# Reading a minibinder interface, one side chain at a time

The target was a flavodoxin-like domain-containing protein from the archaeal order Methanomassiliicoccales, and the sequence used may be a single domain of it.

Target sequence: MKVLVAFGTKYGSTVKVADAIATEMRDAGHEVDVVDLRERIPVEMDRYDLVVVGSPVFIGKWTKPSQEFLRRNAQALAERRVAMFVCCSDILFEEKVEAARRMYLDDVATSYGLAPMAMGMFGGEVDFNKYGMFTRFLLSKVGAREALEERGMEVSRPYDFHDWGHIRNWARELA

Its binding site combined a hydrophobic, partly helical stretch with neighboring loops and a few charged residues. Facing it was an 80-residue minibinder built on three helices.

Starting binder: GKYKFSPELKKKFKKLIDQLEDLDDEYDELKEKTDLTEEELLDIIMDEFKERVKEESPNSKEMFESLKKYILQNFTKAFQ

This is the structural model for those sequences.
């Protein structure tokens, strides 16, 4: 197959997930292009048999470039095979997974008229030091810092909660 | 989540949240071009953010308080 892996990212951790998916699919014998949607380069959709599109979830939403990609290419995506993924912390809590799937994957797919053949929910990385100064100020003002500290997280250090086995298995099943 | 928000309200919140990167850039630009303290800069940018909230609702004070609840609820879920 000719595969596109298109991804949004805000702070860079989703790049690692996109790269892992692409590696697994290339190892299965597929031709894979990887596109960082921040670059806003037009994509020739008719070249691809499968489009894998994903984004981190930041404060309840996909990144702006990834939403723009879905909006601009909705018709072309609806005419071919699509797999969708998100990176979010909701996977750490079993009771939250179903609601997150509906909100971040099902509802997003429906809003763009897509029927993905597969949906993935993956972990990611949290690093407060990568946020801009005003965003950090606003999050502190709303009480986000205190809420994380109550959960035992140190806001000064990154937290990595990827399950690379899960991610690679999911990608292998697409091949 | 503890709070429920209408689809129309969520759309406005997401629009405002999309602007945080622009406001971070503006903070950095002002810091580079002026001798203002971090506190003074944050006050300026917060005032700008409040004006953007006012553009989304005639009752900007209630809108801002609701936005704070939305951010906290979604942020702690996304990072828990």

At the outset, the binder's first two helices lay against the target's Met133, Phe134, Phe137 and Leu138. Its first and third helices both touched the target's Ile59, and its tail reached the target's Phe93 and Leu148. All the structures and outcomes here came from computer predictions of the interface, and none was measured. Each mutant added one change to the running best, initially the starting binder.

1. Computationally, the binder carrying tyrosine in place of Phe79 bound comparably to the running best. This tail residue still rested on the target's Val126 and Leu148 and now also reached its Met153. The added hydroxyl brought no evident benefit, and Phe79 stayed.

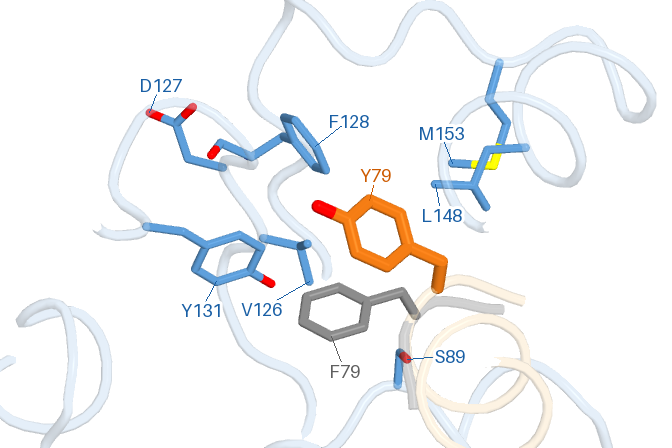
Tyrosine in place of binder Phe79, with the old side chain in gray, the new one in orange and target residues, including Val126, Leu148 and Met153, in blue. Dashes in these pictures mark polar contacts in a single prediction; some don't hold up in repeat predictions, and the text doesn't count them.

2. With tyrosine in place of Phe49, the binder was predicted to perform like the running best. Either ring, projecting from the second helix, met the target's Phe134 and Leu138, so the hydrophobic packing seemed to survive the hydroxyl. Phe49 was retained.

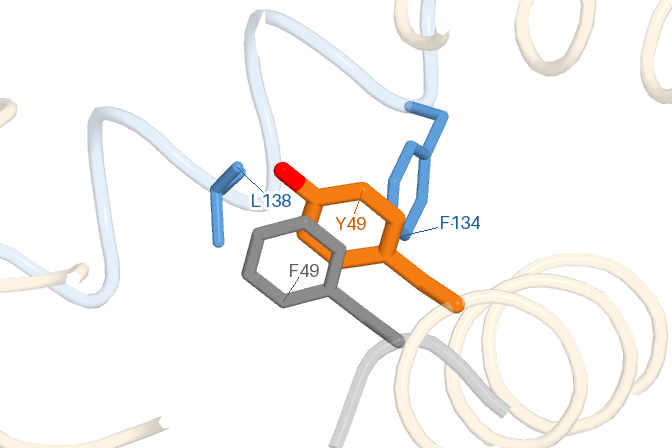
Tyrosine in place of binder Phe49, with target Phe134 and Leu138.

3. Phenylalanine in place of Tyr70 came out as a neutral change in the prediction. This third-helix tyrosine had only grazed the target's Ile59, and phenylalanine made no consistent contact. There was probably little to gain or lose so far from the main packing, and Tyr70 remained.

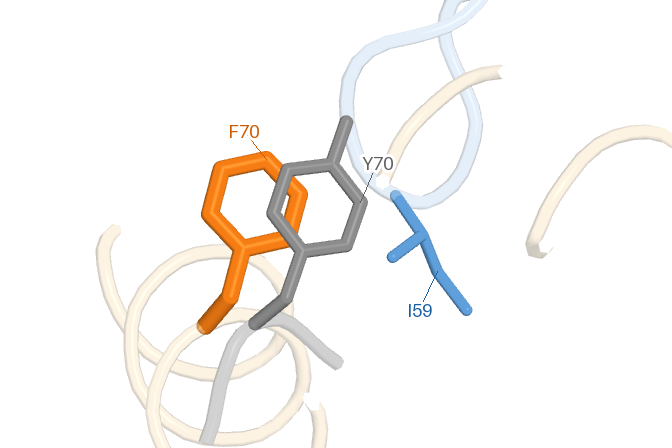
Phenylalanine in place of binder Tyr70, with target Ile59.

4. The mutant with tyrosine in place of Leu23 was computed to bind about as well as the running best. Both side chains touched the target's Phe134 from the first helix. The larger ring found no additional partner, and despite new contacts elsewhere it was not adopted.

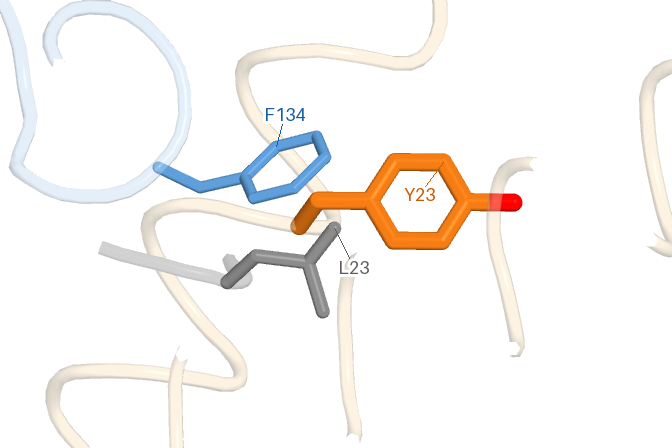
Tyrosine in place of binder Leu23, with target Phe134.

5. Given leucine in place of Tyr27, the binder was predicted to underperform the running best by a wide margin. Tyr27, on the first helix, had lain against the target's Met133, whereas the mutant could not be placed on the target with confidence. Aromatic rings pair well with methionine, and a shorter, branched side chain may have been a poor substitute. Tyr27 stayed.

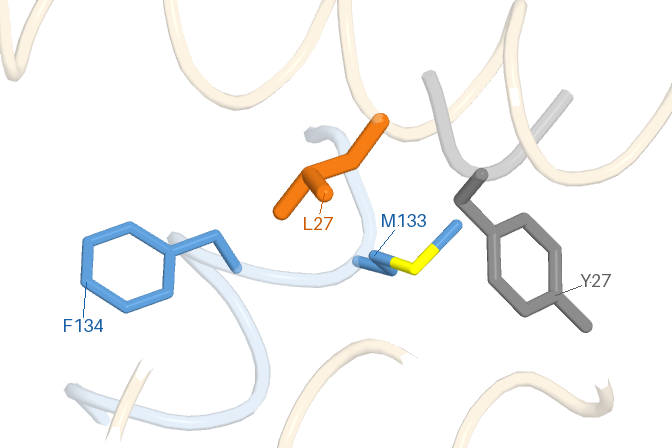
Leucine in place of binder Tyr27, with target Met133 and Phe134.

6. For glutamate in place of Asn74, the computed verdict was an improvement. Both residues leaned on the target's Ile59 from the third helix, while the binder's Ile71 and Leu72 gained contact with the target's Val142. No new salt bridge appeared, so the contacts explained little, though glutamate generally suits a helix better than asparagine does. This mutant became the running best.

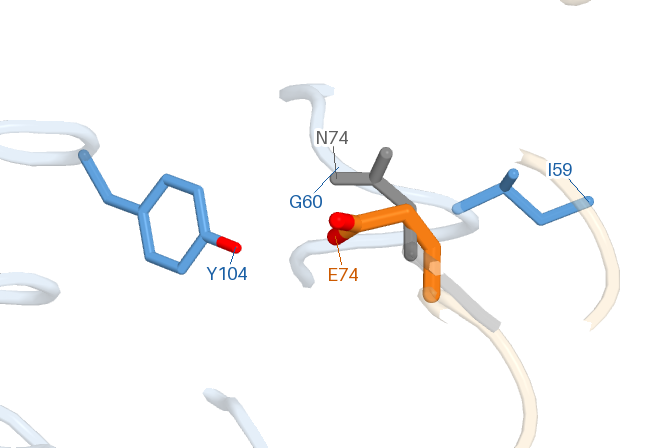
Glutamate in place of binder Asn74, with target Ile59, Gly60 and Tyr104.

7. In the model, the binder carrying phenylalanine in place of Tyr27 bound much like the running best. The contact with the target's Met133 persisted. Set beside the leucine result, this suggested that the ring mattered and the hydroxyl was dispensable. Tyrosine was kept.

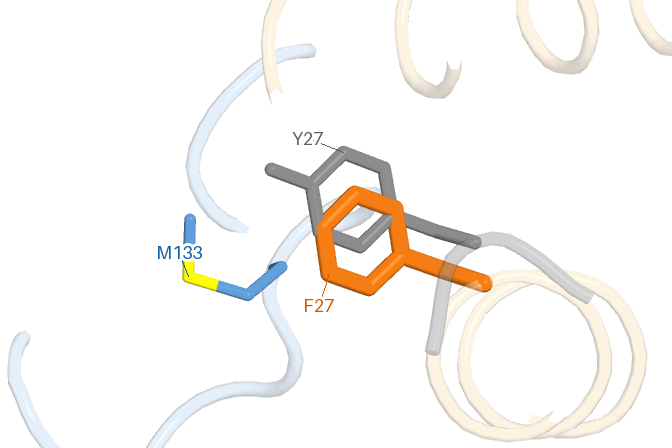
Phenylalanine in place of binder Tyr27, with target Met133.

8. With isoleucine in place of Leu20, the binder was predicted to outperform the running best. This first-helix position held on to the target's Phe134 and Leu138 and added its Thr135. Isoleucine branches closer to the backbone than leucine, which plausibly fitted the same bulk more snugly into this patch. Ile20 was carried forward.

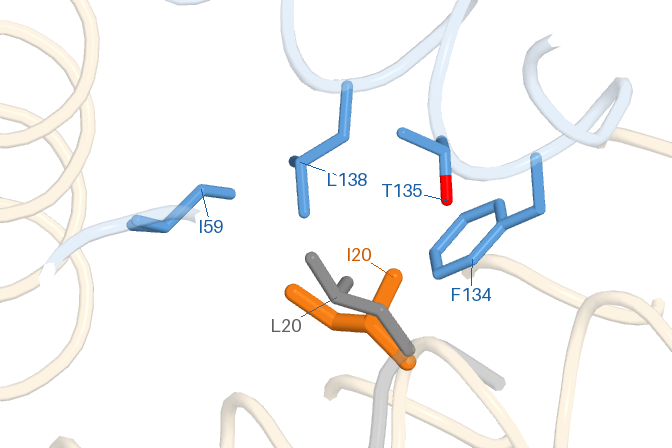
Isoleucine in place of binder Leu20, with target Phe134, Thr135 and Leu138.

9. Tryptophan in place of Ile17 was a large predicted setback. On the first helix, isoleucine had touched the target's Ile59 and Lys61; tryptophan kept the former but traded the latter for the target's Thr135. The binder's Ile71 also lost the target's Ile59, and its Leu72 lost the target's Val142, as though the bulky ring had disturbed the third helix. Ile17 remained.

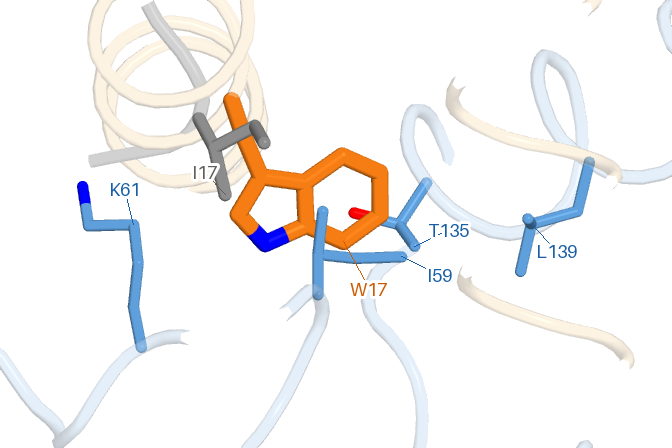
Tryptophan in place of binder Ile17, with target Ile59, Lys61 and Thr135.

10. Computationally, the binder carrying alanine in place of Leu23 compared favorably with the running best. Alanine still touched the target's Phe134, while the binder's Ile17 and Glu21 both reached the target's Phe58, and Glu21 also met the target's Lys64. Tyrosine had offered no advantage here, so bulk seemed unnecessary, and a small side chain may have let the first helix settle closer. Ala23 joined the running best.

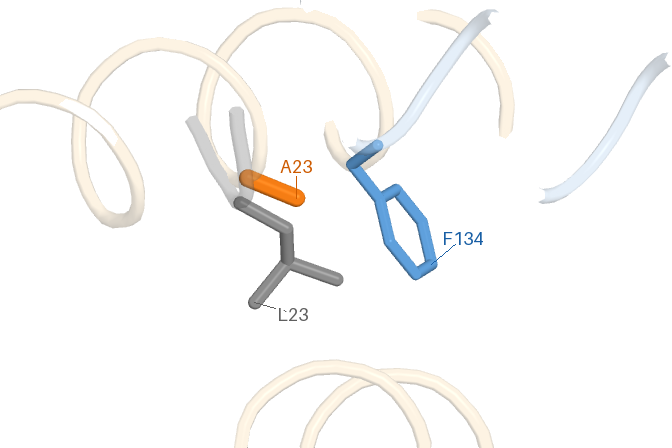
Alanine in place of binder Leu23, with target Phe134.

11. With leucine back in place of Ile20, the binder was predicted to fall short of the running best. The position lost the target's Thr135, both new contacts with the target's Phe58 disappeared, and the binder's Glu21 gave up a salt bridge to the target's Lys61. The preference for isoleucine thus held with Ala23 present, and Ile20 stayed.

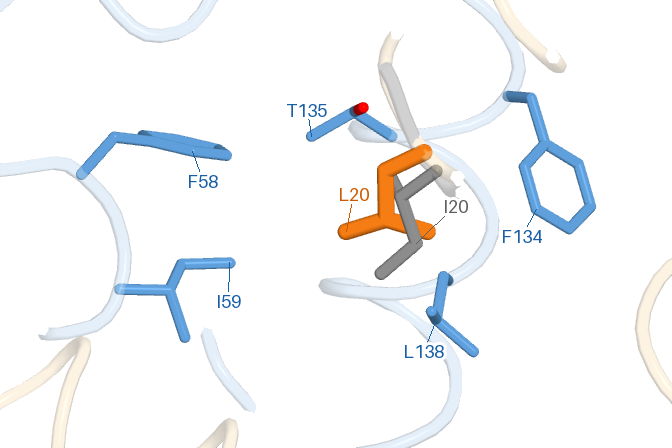
Leucine in place of binder Ile20, with target Phe58, Phe134, Thr135 and Leu138.

12. The computed result for leucine in place of Ile71 was a setback. Leucine kept this third-helix position on the target's Ile59 and added its Leu138, but the binder's Glu74 lost the target's Gly60. The altered branching may have shifted the helix against that loop, outweighing the extra contact. Ile71 was retained.

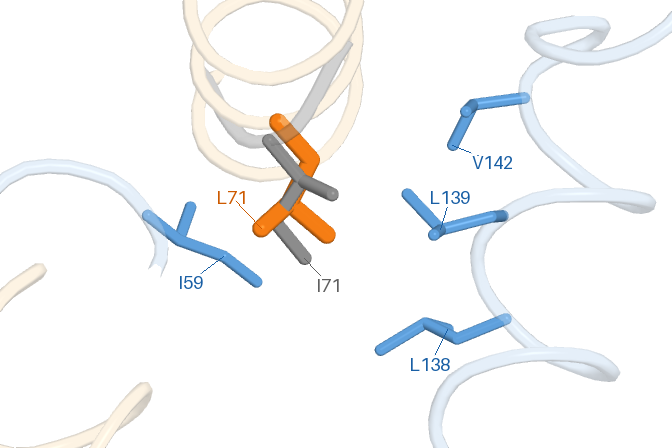
Leucine in place of binder Ile71, with target Ile59 and Leu138.

13. The binder carrying asparagine in place of Gln80 was modelled as binding comparably to the running best. The shorter terminal residue still touched the target's Phe93 but lost a hydrogen bond to its Lys96. A new backbone hydrogen bond between the binder's Lys77 and that same lysine may have compensated. Gln80 stayed.

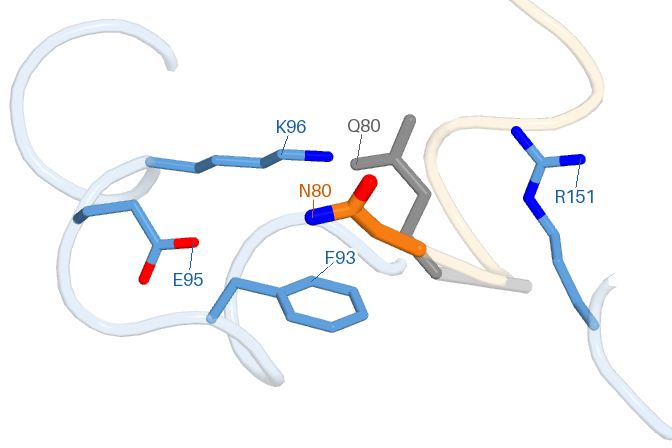
Asparagine in place of binder Gln80, with target Phe93 and Lys96.

14. With methionine in place of Gln80, predicted performance matched the running best. Methionine touched the target's Phe93 and Arg151, without glutamine's hydrogen bond to the target's Lys96. That bond again looked expendable, and the change was not taken up.

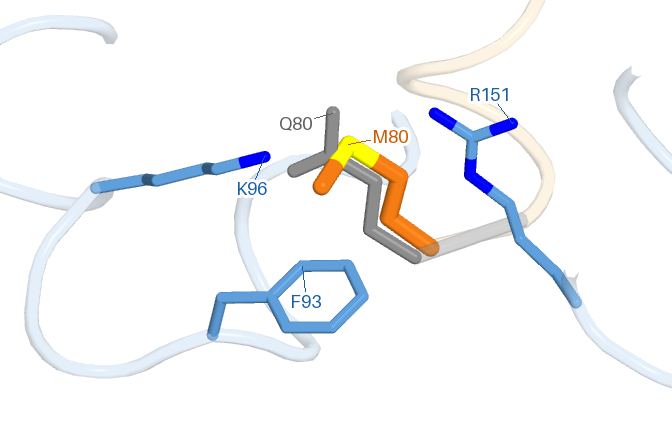
Methionine in place of binder Gln80, with target Phe93, Lys96 and Arg151.

15. Arginine in place of Lys77 was a predicted improvement. At the end of the third helix, lysine had only brushed the target's Ser89, Phe93 and Tyr104. Arginine formed a salt bridge with the target's Asp90, rested against its Met103 and hydrogen-bonded to its Tyr104, while the tail's contacts rearranged. The charge was unchanged, so the gain probably came from the reach and multiple hydrogen-bond donors of the guanidinium group. Arg77 entered the running best.

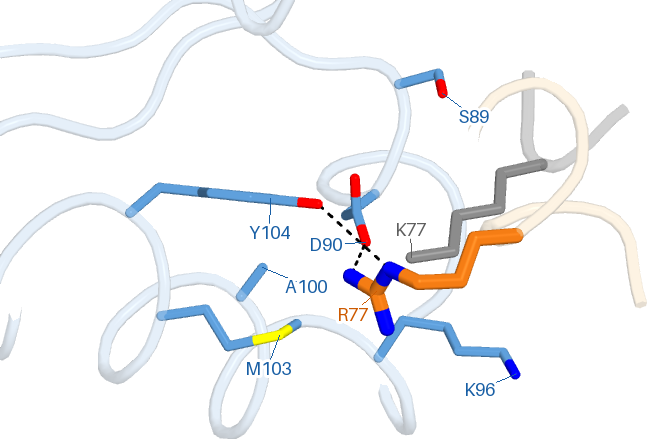
Arginine in place of binder Lys77, with target Asp90, Met103 and Tyr104.

16. Computationally, the binder carrying proline in place of Ala78 bound on a par with the running best. Both residues touched the target's Ser89, Asp90 and Phe93. Lying just beyond the helix, this position apparently tolerated a constrained backbone without profiting from it. Ala78 remained.

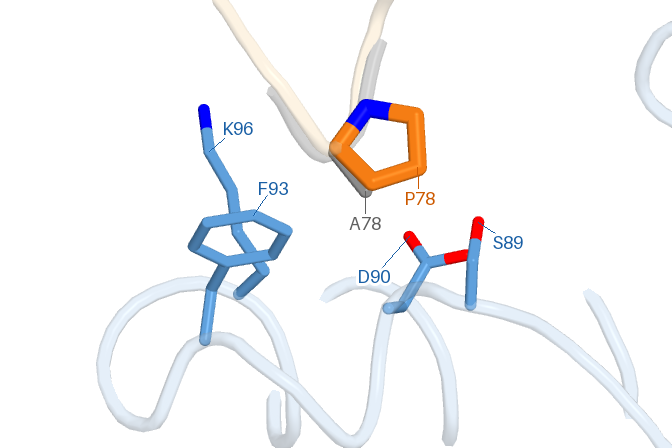
Proline in place of binder Ala78, with target Ser89, Asp90 and Phe93.

17. With histidine in place of Ile20, the binder was predicted to do far worse than the running best. Isoleucine had nestled against the target's Phe134, Thr135 and Leu138, but no reliable binding arrangement emerged for the mutant. A flat, polar ring was likely a poor match for a spot that discriminated even between leucine and isoleucine. Ile20 was kept.

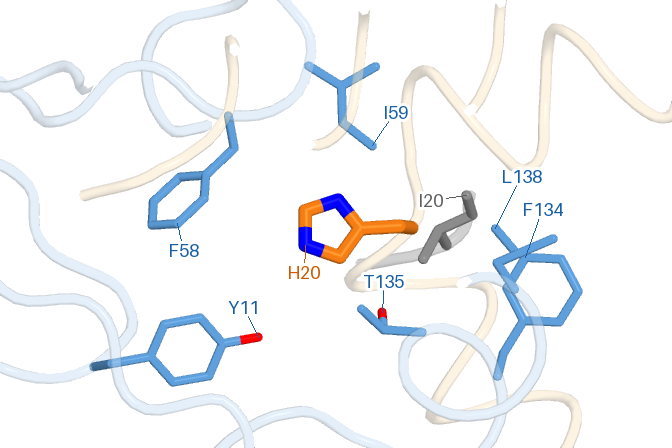
Histidine in place of binder Ile20, with target Phe134, Thr135 and Leu138.

18. Methionine in place of Arg77 registered as a setback in the prediction. The interactions with the target's Asp90, Met103 and Tyr104 vanished, leaving only a glancing touch on its Lys96. Together with the lysine version, this implied that neither a long side chain nor a positive charge was enough alone. Arg77 stayed.

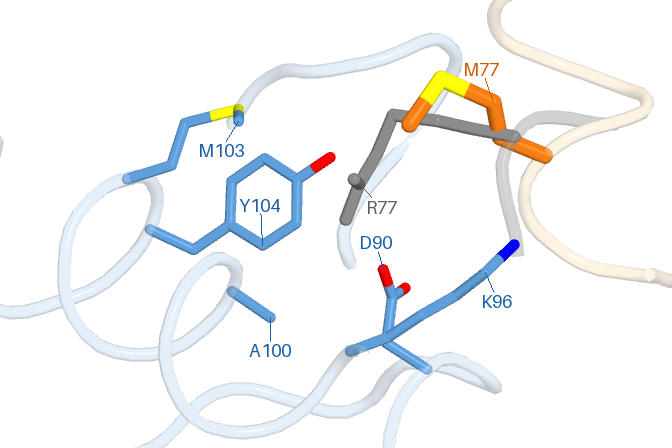
Methionine in place of binder Arg77, with target Asp90, Lys96, Met103 and Tyr104.

The best design overall was mutant 15, which carried Ile20, Ala23, Glu74 and Arg77. Its interface was modelled with confidence, and it was predicted to bind far better than the starting binder.

Final binder: GKYKFSPELKKKFKKLIDQIEDADDEYDELKEKTDLTEEELLDIIMDEFKERVKEESPNSKEMFESLKKYILQEFTRAFQ

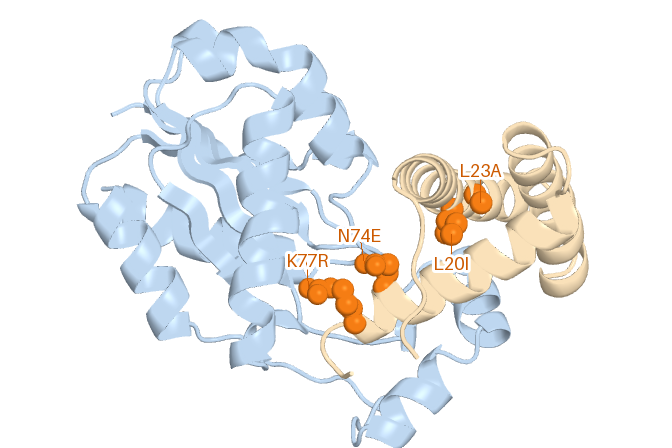
The final complex, with the target in pale blue, the binder in pale orange and the side chains that differ from the start as orange spheres.

For this target, the predictions favored closely fitted hydrophobic side chains at the center of the interface. That meant isoleucine at binder position 20 against the target's Phe134, Thr135 and Leu138, and isoleucines at 17 and 71 against the target's Ile59. They also favored a small residue at binder position 23, an aromatic ring at 27 beside the target's Met133, glutamate over asparagine at 74, and arginine at 77 to engage the target's Asp90 and Tyr104.

The binder's Asp24 hydrogen-bonded to the target around Thr135, and its Leu42, Met46 and Phe75 supplied further packing, though none of these was varied. Binder positions 49, 70, 78, 79 and 80 tolerated the changes tried without a predicted gain. The changes to avoid, by these predictions, were above all tryptophan at 17, histidine at 20 and leucine at 27, followed by leucine at 20 or 71 and methionine at 77.